Reading a Nanobody Interface on a Bacterial Response Regulator

The surface considered here is a shallow, mostly nonpolar patch on a small, compact protein domain. One side is a long helix near the end of the chain, with small and greasy residues along its exposed face and acidic residues beside them. The other side is a short strand and the loop leading into it, where aromatic and aliphatic side chains are exposed. A neighboring helix adds a mixture of charged and nonpolar groups. The target is a response regulator from an Oceanospirillaceae bacterium, one of the family of proteins that receive signals through phosphorylation. The binder is a nanobody, a single antibody domain that makes contact mainly through three variable loops, CDR1, CDR2 and CDR3.

Structures and outcomes alike were computed; every change in binding described here is a prediction, and none was measured. Whether any of these proteins binds in reality is unknown.

Target sequence: MKRSVLIIDDDQFTVEAAREMLAPYYKLFFAIEAKTGLNIALRHKPDLILLDLKMPKLGGFEFIEAYRKAADDEMPFIVMSAHTSDEMKHRADELGVLYFIEKPLNATFLPLAIEAIFEGLDLQKQQGISSKQ
Starting nanobody, the first reference: QVQLVESGGGLVQAGGSLRLSCAASESISSFGAMGWFRQAPGPEREFVATIWSSGSNTYYRNSVKGRFTISRDNAKNTVYLQMNNMKPEDTAVYYCAASHVPALINLRYYNYWGQGTQVTVSS

Modelled complex:
Amino acid sequence: MKRSVLIIDDDQFTVEAAREMLAPYYKLFFAIEAKTGLNIALRHKPDLILLDLKMPKLGGFEFIEAYRKAADDEMPFIVMSAHTSDEMKHRADELGVLYFIEKPLNATFLPLAIEAIFEGLDLQKQQGISSKQ
Amino acid sequence: QVQLVESGGGLVQAGGSLRLSCAASESISSFGAMGWFRQAPGPEREFVATIWSSGSNTYYRNSVKGRFTISRDNAKNTVYLQMNNMKPEDTAVYYCAASHVPALINLRYYNYWGQGTQVTVSS
Repeated sequence: MKRSVLIIDDDQFTVEAAREMLAPYYKLFFAIEAKTGLNIALRHKPDLILLDLKMPKLGGFEFIEAYRKAADDEMPFIVMSAHTSDEMKHRADELGVLYFIEKPLNATFLPLAIEAIFEGLDLQKQQGISSKQ
Repeated sequence: QVQLVESGGGLVQAGGSLRLSCAASESISSFGAMGWFRQAPGPEREFVATIWSSGSNTYYRNSVKGRFTISRDNAKNTVYLQMNNMKPEDTAVYYCAASHVPALINLRYYNYWGQGTQVTVSS
């Protein structure tokens, strides 16, 4: 059974690019609004959420906070941003974000990065590799 | 041409500490992951620890967790492995490695490797 990825970004061009890059490998869910994304995440419990930080009404960090309040699981989040700062990285660490990806999305990098992340998550379950987060 | 240069290896008594350094010729923030692997006499390099470029995500082989700490200093382009409470079983050549993606234990993702530094733990 294919792993599932939920992509949340208000930019439809970014969503379509991610679809083209990832659809060969994963079952995909999409949202262009944070509220829709939250409903999909809670209902379908994807294996990974790829989440834009800058969205109208509810930003990406606020989305993660909302998800953590509504669910008692260890949902893996990867955030997307056009700009990365030390402050954003620190905030992401506090929220348990797994990784940052800079936009624009790269067709060679993104599928390979997600593959590596899923492999790492599987190995943590099987071989006693531990996070010190 | 990315170059990784390890230093800090040597001889230490059991229970002692060493700090390994890995200096990169490029910004370490441009790699998805950097990590440490080790090889005792035998055919395969074994995962020790990995740190990802974003966040403070660090991962350890269970046998070293609580004793070893991986960290990075982006300003110095350097990744460190602080090895405390060392045991004879930790004796190995330690290799620094870097990956374009956020890799963990699978060697196929690590594109760049240092020359290795010998660590010997006497009992």

Residues are numbered sequentially along each chain as shown, not by an antibody scheme. On the target, the long helix presents F109, L112, A113, A116, I117, G120 and L123, with E115 and E119 beside them. The loop and strand contribute V97, L98, Y99 and F100, and the neighboring helix contributes K89, A92 and D93.

In the starting model, binder W52 in CDR2 covered target L98 and I117, while S54 touched Y99 and hydrogen-bonded to the backbone of F100. Y59 lay against Q124 and the target's tail. In CDR3, V101, P102, L104 and I105 lined the nonpolar face of the long helix. Nearby, N106 hydrogen-bonded to E119, R108 formed a salt bridge with E115, and Y109 hydrogen-bonded to E115 while resting on A116.

Here G32L/A103I/Y109R was examined. Binding to the target was predicted to be strongly diminished by it. In the reference, G32 in CDR1 only grazed Y99, A103 in CDR3 only grazed A116, and Y109 engaged E115 and A116. The mutant gave no dependable placement against the target, so its new contacts cannot be read. Arginine could in principle have paired with E115, so charge alone does not explain the result, and the three changes cannot be separated. The reference stayed as it was.

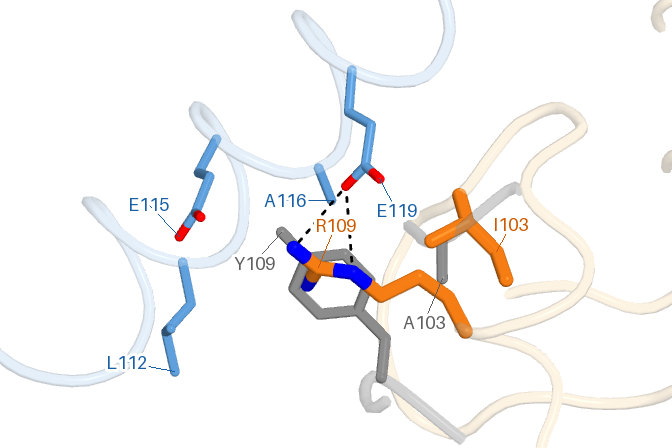
Binder changes Y109R and A103I near target L112, E115, A116 and E119, with the old side chains gray, the new ones orange and the target's residues blue. Each close-up shows one of several predicted models, with close polar atoms joined by dashes; the text counts only contacts that most of the models share.

S54W was evaluated for its effect on binding to the target, and the predicted call was neutral. Serine's contact with Y99 and its hydrogen bond to the backbone of F100 gave way to a tryptophan lying against K89, Y99 and F100. The added aromatic surface may have done little more than repay the lost hydrogen bond. The reference was retained.

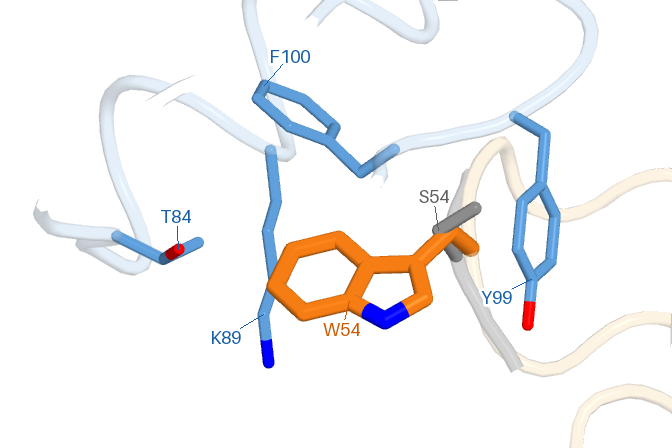
Binder change S54W beside target T84, K89, Y99 and F100.

With S54L/A103M/Y109N, the binder was expected to bind much less tightly. The reference contacts at stake were those of S54 with Y99 and F100, the slight touch of A103 on A116, and the hold of Y109 on E115 and A116. Again the model did not settle on a trustworthy arrangement, and the contacts do not show which change was responsible. The mutant was set aside.

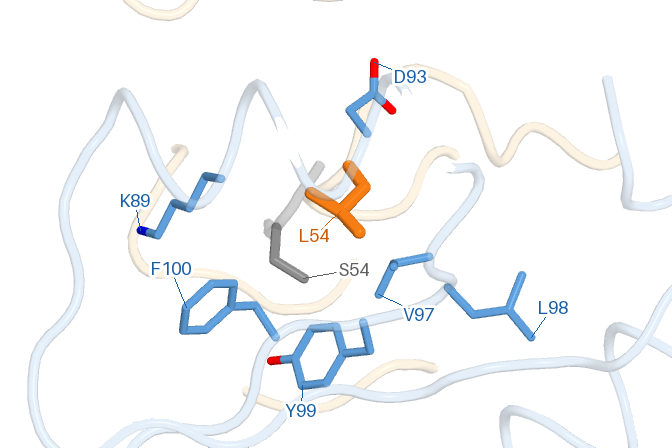
Binder change S54L beside target K89, D93, V97, L98, Y99 and F100.

Carrying R108L, the complex with the target appeared less stable than the reference in the prediction. R108, in CDR3, had formed a salt bridge with E115; the leucine made no lasting contact with the target. Loss of a positive charge opposite an acidic residue is a plausible reason, since leucine cannot replace that attraction. Y60 also lost its contact with K132 in the tail. The reference still stood.

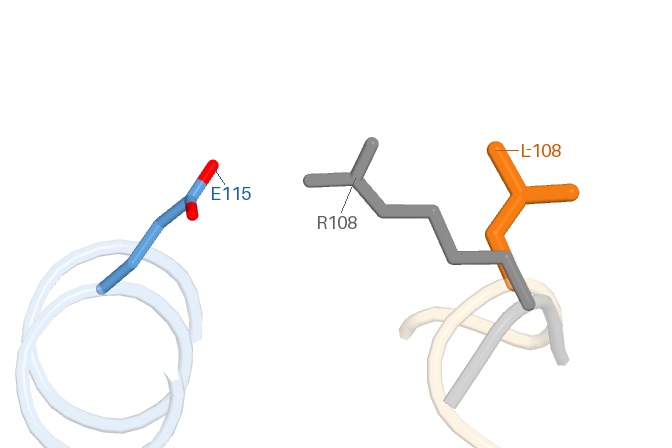
Binder change R108L facing target E115.

Here S54F was examined. Binding to the target was predicted to be enhanced by it. The phenylalanine gave up serine's hydrogen bond to F100 but reached K89, A92, D93, V97, L98, Y99 and F100, a much broader set than serine or tryptophan had touched. Its nonpolar ring probably suits this largely greasy pocket. Elsewhere R108 gained a salt bridge with E119 and Y109 gained contacts with E115 and E119, while some contacts with the tail were lost. The S54F mutant became the new reference.

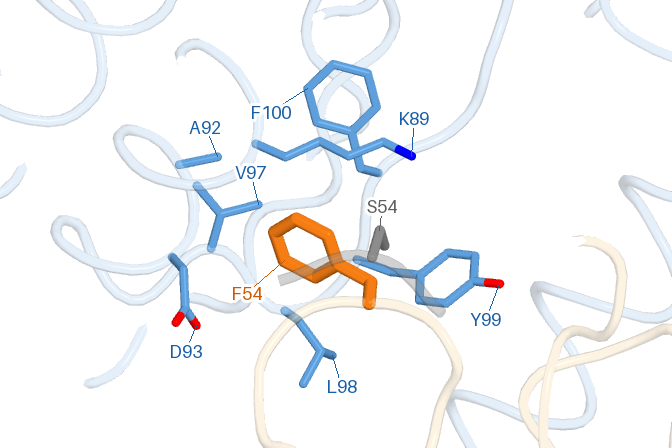
Binder change S54F among target K89, A92, D93, V97, L98, Y99 and F100.

F54R/S56G/N106S was evaluated for its effect on binding to the target, and the predicted call was strongly unfavorable. The binder shifted on the surface. R54 kept only a slight touch on A116 in place of the broad contacts of F54, and G56 made no lasting contact where S56 had grazed D93. S106 exchanged the hydrogen bond to E119 for hydrogen bonds to the backbone of A92 and V97. A charged side chain is probably a poor substitute for phenylalanine in a nonpolar pocket that also holds K89, though the other two changes may have contributed. The reference was unchanged.

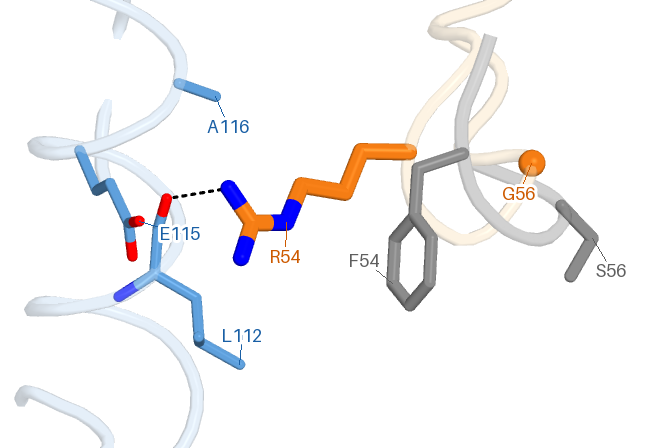
Binder changes F54R and S56G near target L112, E115 and A116, with the old binder laid onto the new pose.

With G32S/I105L/Y109N, the binder was expected to bind more tightly. The pose shifted here too. S32 hydrogen-bonded to Y99, which glycine had only grazed. L105 lay against E119 and made a hydrogen bond to it through its own backbone, whereas I105 had rested on L123. N109 kept only slight contact with L112 and E115, much less than Y109 had. F47 moved onto L123, and W52 gained A116 and I117 while losing L98. The new polar contact at position 32 may have helped, but the three changes came together and none can be credited alone. This mutant became the new reference.

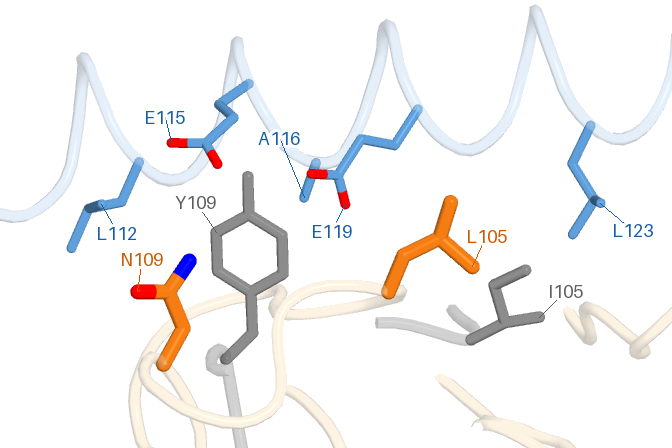
Binder changes Y109N and I105L near target L112, E115, A116, E119 and L123.

Carrying S32K/Y59W/A103D, the complex with the target appeared far less stable than the reference in the prediction. S32 had hydrogen-bonded to Y99, Y59 in CDR2 had covered G120 and Q124, and A103 had grazed A116. No reliable pose emerged. Aspartate at position 103 would bring negative charge toward a helix that already carries E115 and E119, which may have contributed, but the trio does not isolate it. The reference was kept.

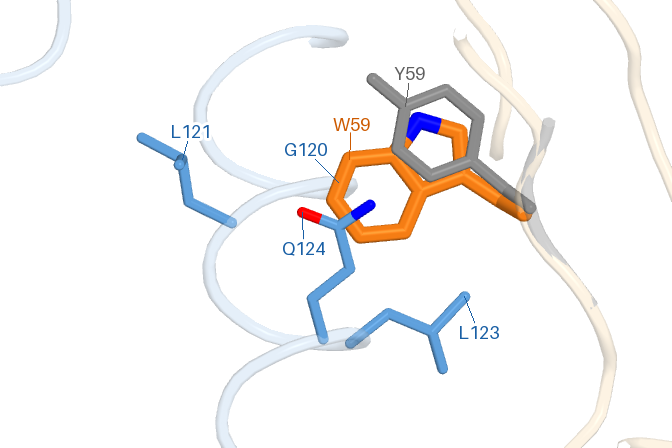
Binder change Y59W near target G120, L121, L123 and Q124, with the variant laid onto the earlier design's pose.

Here G55R/P102S/L104Y was examined. Binding to the target was predicted to be strongly diminished by it. G55 had only brushed D93, but P102 had rested on Y99, F109 and A113, and L104 on E119. The mutant had no dependable pose. Serine is smaller and more polar than proline, so weaker nonpolar contact at position 102 is one possible cause among the three changes. The reference remained in place.

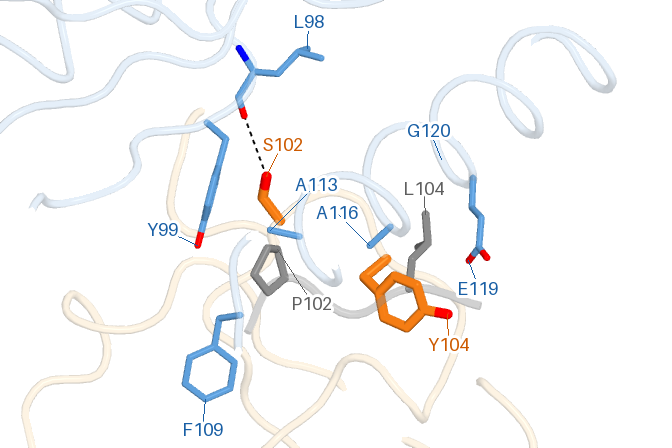
Binder changes P102S and L104Y near target L98, Y99, F109, A113, A116, E119 and G120.

W52Y/L105I/N106V was evaluated for its effect on binding to the target, and the predicted call was strongly unfavorable. W52 had covered Y99, A116 and I117; Y52 touched only L98. I105 moved to L123 and Q124, giving up the backbone hydrogen bond to E119, and V106 lay against E119 and L123. The pose shifted, and F54 lost A92 and D93. The smaller ring at position 52 may have left part of the nonpolar surface uncovered, but the shares of the three changes are unknown. The mutant was not carried forward.

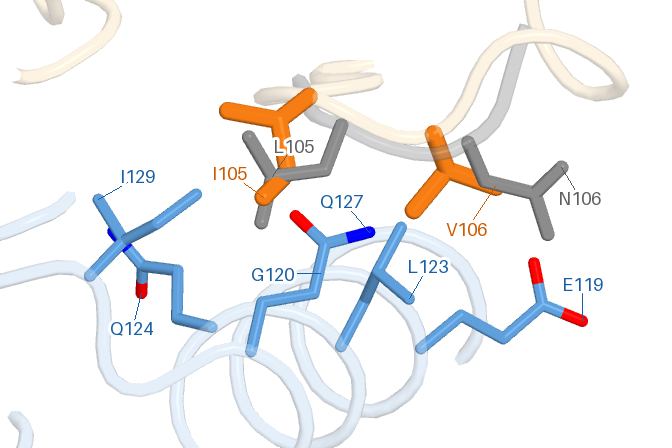
Binder changes L105I and N106V near target E119, G120, L123, Q124, Q127 and I129, with the old binder laid onto the new pose.

With T58A, the binder was expected to bind just as tightly. T58, in CDR2, had only grazed Q124, and A58 made no lasting contact, so there was probably little to lose. N106 gained a hydrogen bond to E115, without a predicted benefit overall. The reference stayed the same.

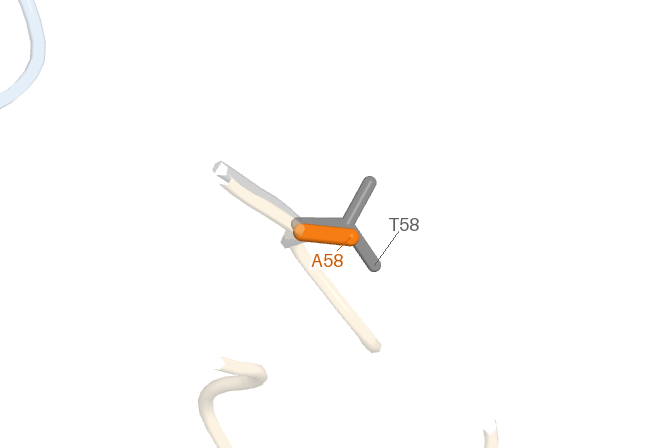
Binder change T58A, with no target residue close enough to be drawn.

Carrying N57D/Y59W/P102N, the complex with the target appeared far less stable than the reference in the prediction. N57 had hydrogen-bonded to the backbone of L98, Y59 had covered G120 and Q124, and P102 had sat against Y99, F109 and A113. All three were working contacts, and no trustworthy pose replaced them. The result does not reveal which loss mattered most. The reference was left alone.

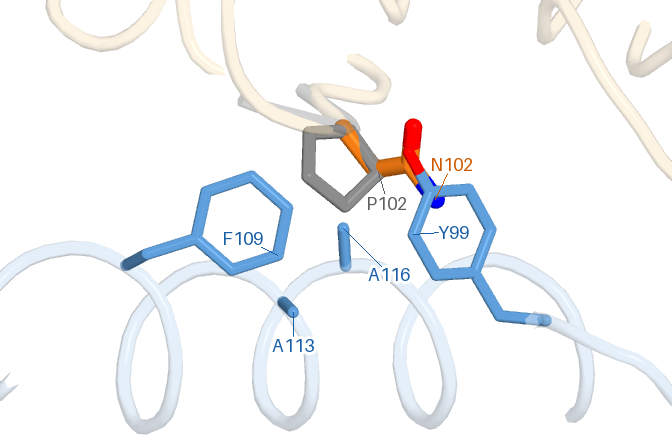
Binder change P102N near target Y99, F109, A113 and A116, with the variant laid onto the earlier design's pose.

Here S32I/S53I/P102Q was examined. Binding to the target was predicted to be strongly diminished by it. Isoleucine at position 32 could not keep serine's side-chain hydrogen bond to Y99. S53 had only grazed Y99, while P102 had lain against Y99, F109 and A113. With no reliable pose, the lost hydrogen bond is only a possible contributor. The reference held.

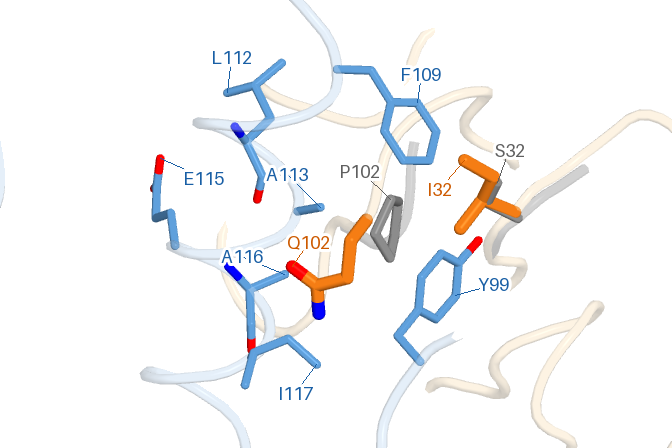
Binder changes P102Q and S32I near target Y99, F109, L112, A113, E115, A116 and I117, with the variant laid onto the earlier design's pose.

Y59L was evaluated for its effect on binding to the target, and the predicted call was strongly unfavorable. This was a single change, so the loss belongs to it. Y59 had covered G120 and Q124; with leucine there, the model found no dependable pose. Leucine is nonpolar but lacks tyrosine's aromatic ring and hydroxyl, which suggests that greasiness alone does not satisfy this position. The reference was retained.

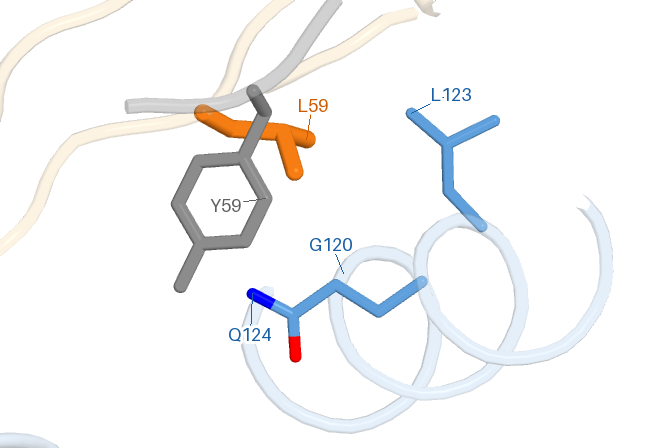
Binder change Y59L near target G120, L123 and Q124.

With S53Y/N57F/Y59N, the binder was expected to bind much less tightly. New contacts did form: Y53 with K89, F57 with L98, I117, G120 and L121, and N59 with G120 and, by a hydrogen bond, Q124. But N57's hydrogen bond to the backbone of L98 was gone, and F54 lost A92, V97 and L98. The added bulk may have disturbed the fit of F54, although the combination does not show which change did so. The mutant was dropped.

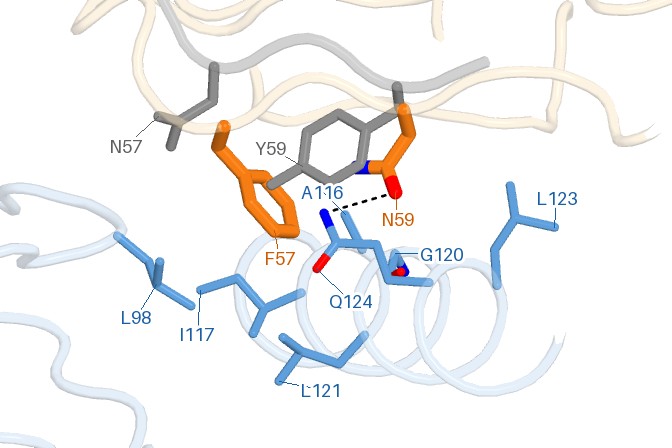
Binder changes N57F and Y59N near target L98, A116, I117, G120, L121, L123 and Q124.

Carrying S32M, the complex with the target appeared less stable than the reference in the prediction. The hydrogen bond from S32 to Y99 was lost, and M32 only grazed that residue. Methionine's larger nonpolar side chain probably could not make up for the polar contact. A new hydrogen bond from N106 to E115 did not rescue the mutant. The reference did not change.

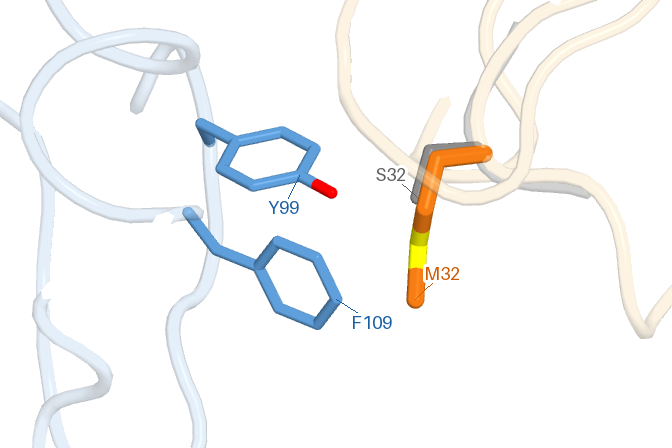
Binder change S32M near target Y99 and F109.

Here F54S/G55S/L105A was examined. Binding to the target was predicted to be strongly diminished by it. S54 recovered the hydrogen bond to the backbone of F100 but touched only Y99 and F100, and S55 hydrogen-bonded to the backbone of L98. A105 only grazed L123 and I129, without the backbone hydrogen bond to E119, and the pose shifted. Lost nonpolar surface at positions 54 and 105 is a likely reason, though their shares cannot be divided. The reference was not replaced.

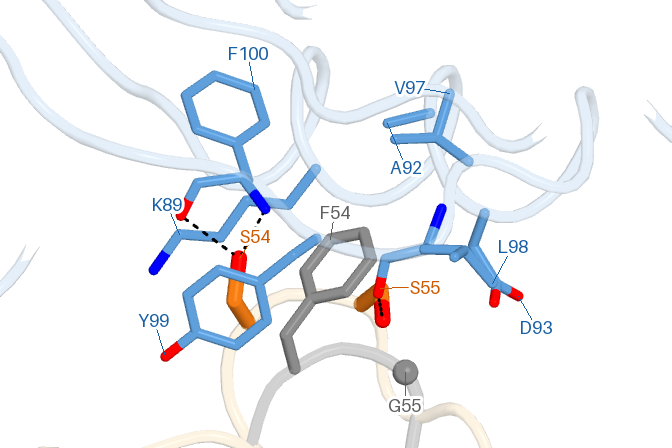
Binder changes F54S and G55S near target K89, A92, D93, V97, L98, Y99 and F100.

The best design overall was therefore the reference set by G32S/I105L/Y109N on top of S54F. It was predicted to bind far better than the starting nanobody, with a confidently modelled interface.

Best design: QVQLVESGGGLVQAGGSLRLSCAASESISSFSAMGWFRQAPGPEREFVATIWSFGSNTYYRNSVKGRFTISRDNAKNTVYLQMNNMKPEDTAVYYCAASHVPALLNLRNYNYWGQGTQVTVSS

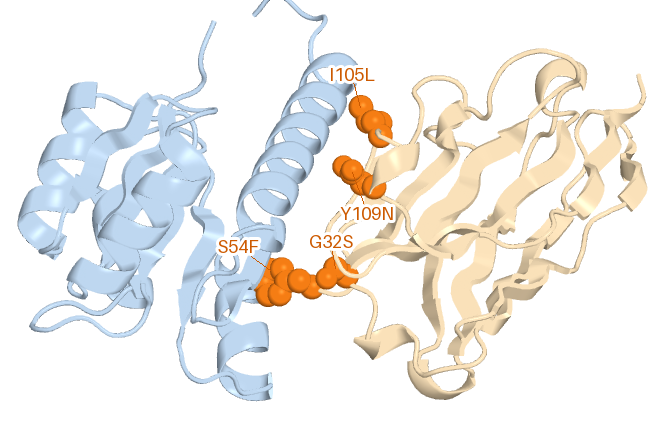
The whole complex, with the target pale blue, the binder pale orange, and the side chains that differ from the starting nanobody shown as orange spheres.

The predictions favor a binder that fills the nonpolar patch with well-fitted aromatic and aliphatic side chains and adds a few polar contacts around it. The clearest lesson is at position 54, where phenylalanine alone improved the prediction by reaching from K89 to F100. Tryptophan gained nothing over serine, and arginine or a return to serine appeared only in losing combinations. Position 59 calls for tyrosine against G120 and Q124: leucine alone was strongly unfavorable, and tryptophan and asparagine did no better in company.

At position 32, a small polar serine that can hydrogen-bond to Y99 is favored over methionine. Lysine, isoleucine and leucine there also failed, but only alongside other changes. Keeping W52 over A116 and I117, P102 against Y99, F109 and A113, and N57 on the backbone of L98 is prudent, since every mutant that altered them fared much worse, though none was altered alone. Leucine at position 105 is supported by its contacts with E119, but its own contribution was never isolated.

Near E115 and E119, it is sensible to avoid adding negative charge. Losing the positive charge of R108 hurt the starting design, but that change was not repeated in the best one, where this salt bridge is not among the main modelled contacts. Position 109 remains unsettled, because asparagine appeared in both a losing and a winning combination. Position 58 seems tolerant, as alanine there changed little. Broadly, the predictions advise against large or charged replacements where a small residue already fits, and against several simultaneous changes to side chains that hold the interface together.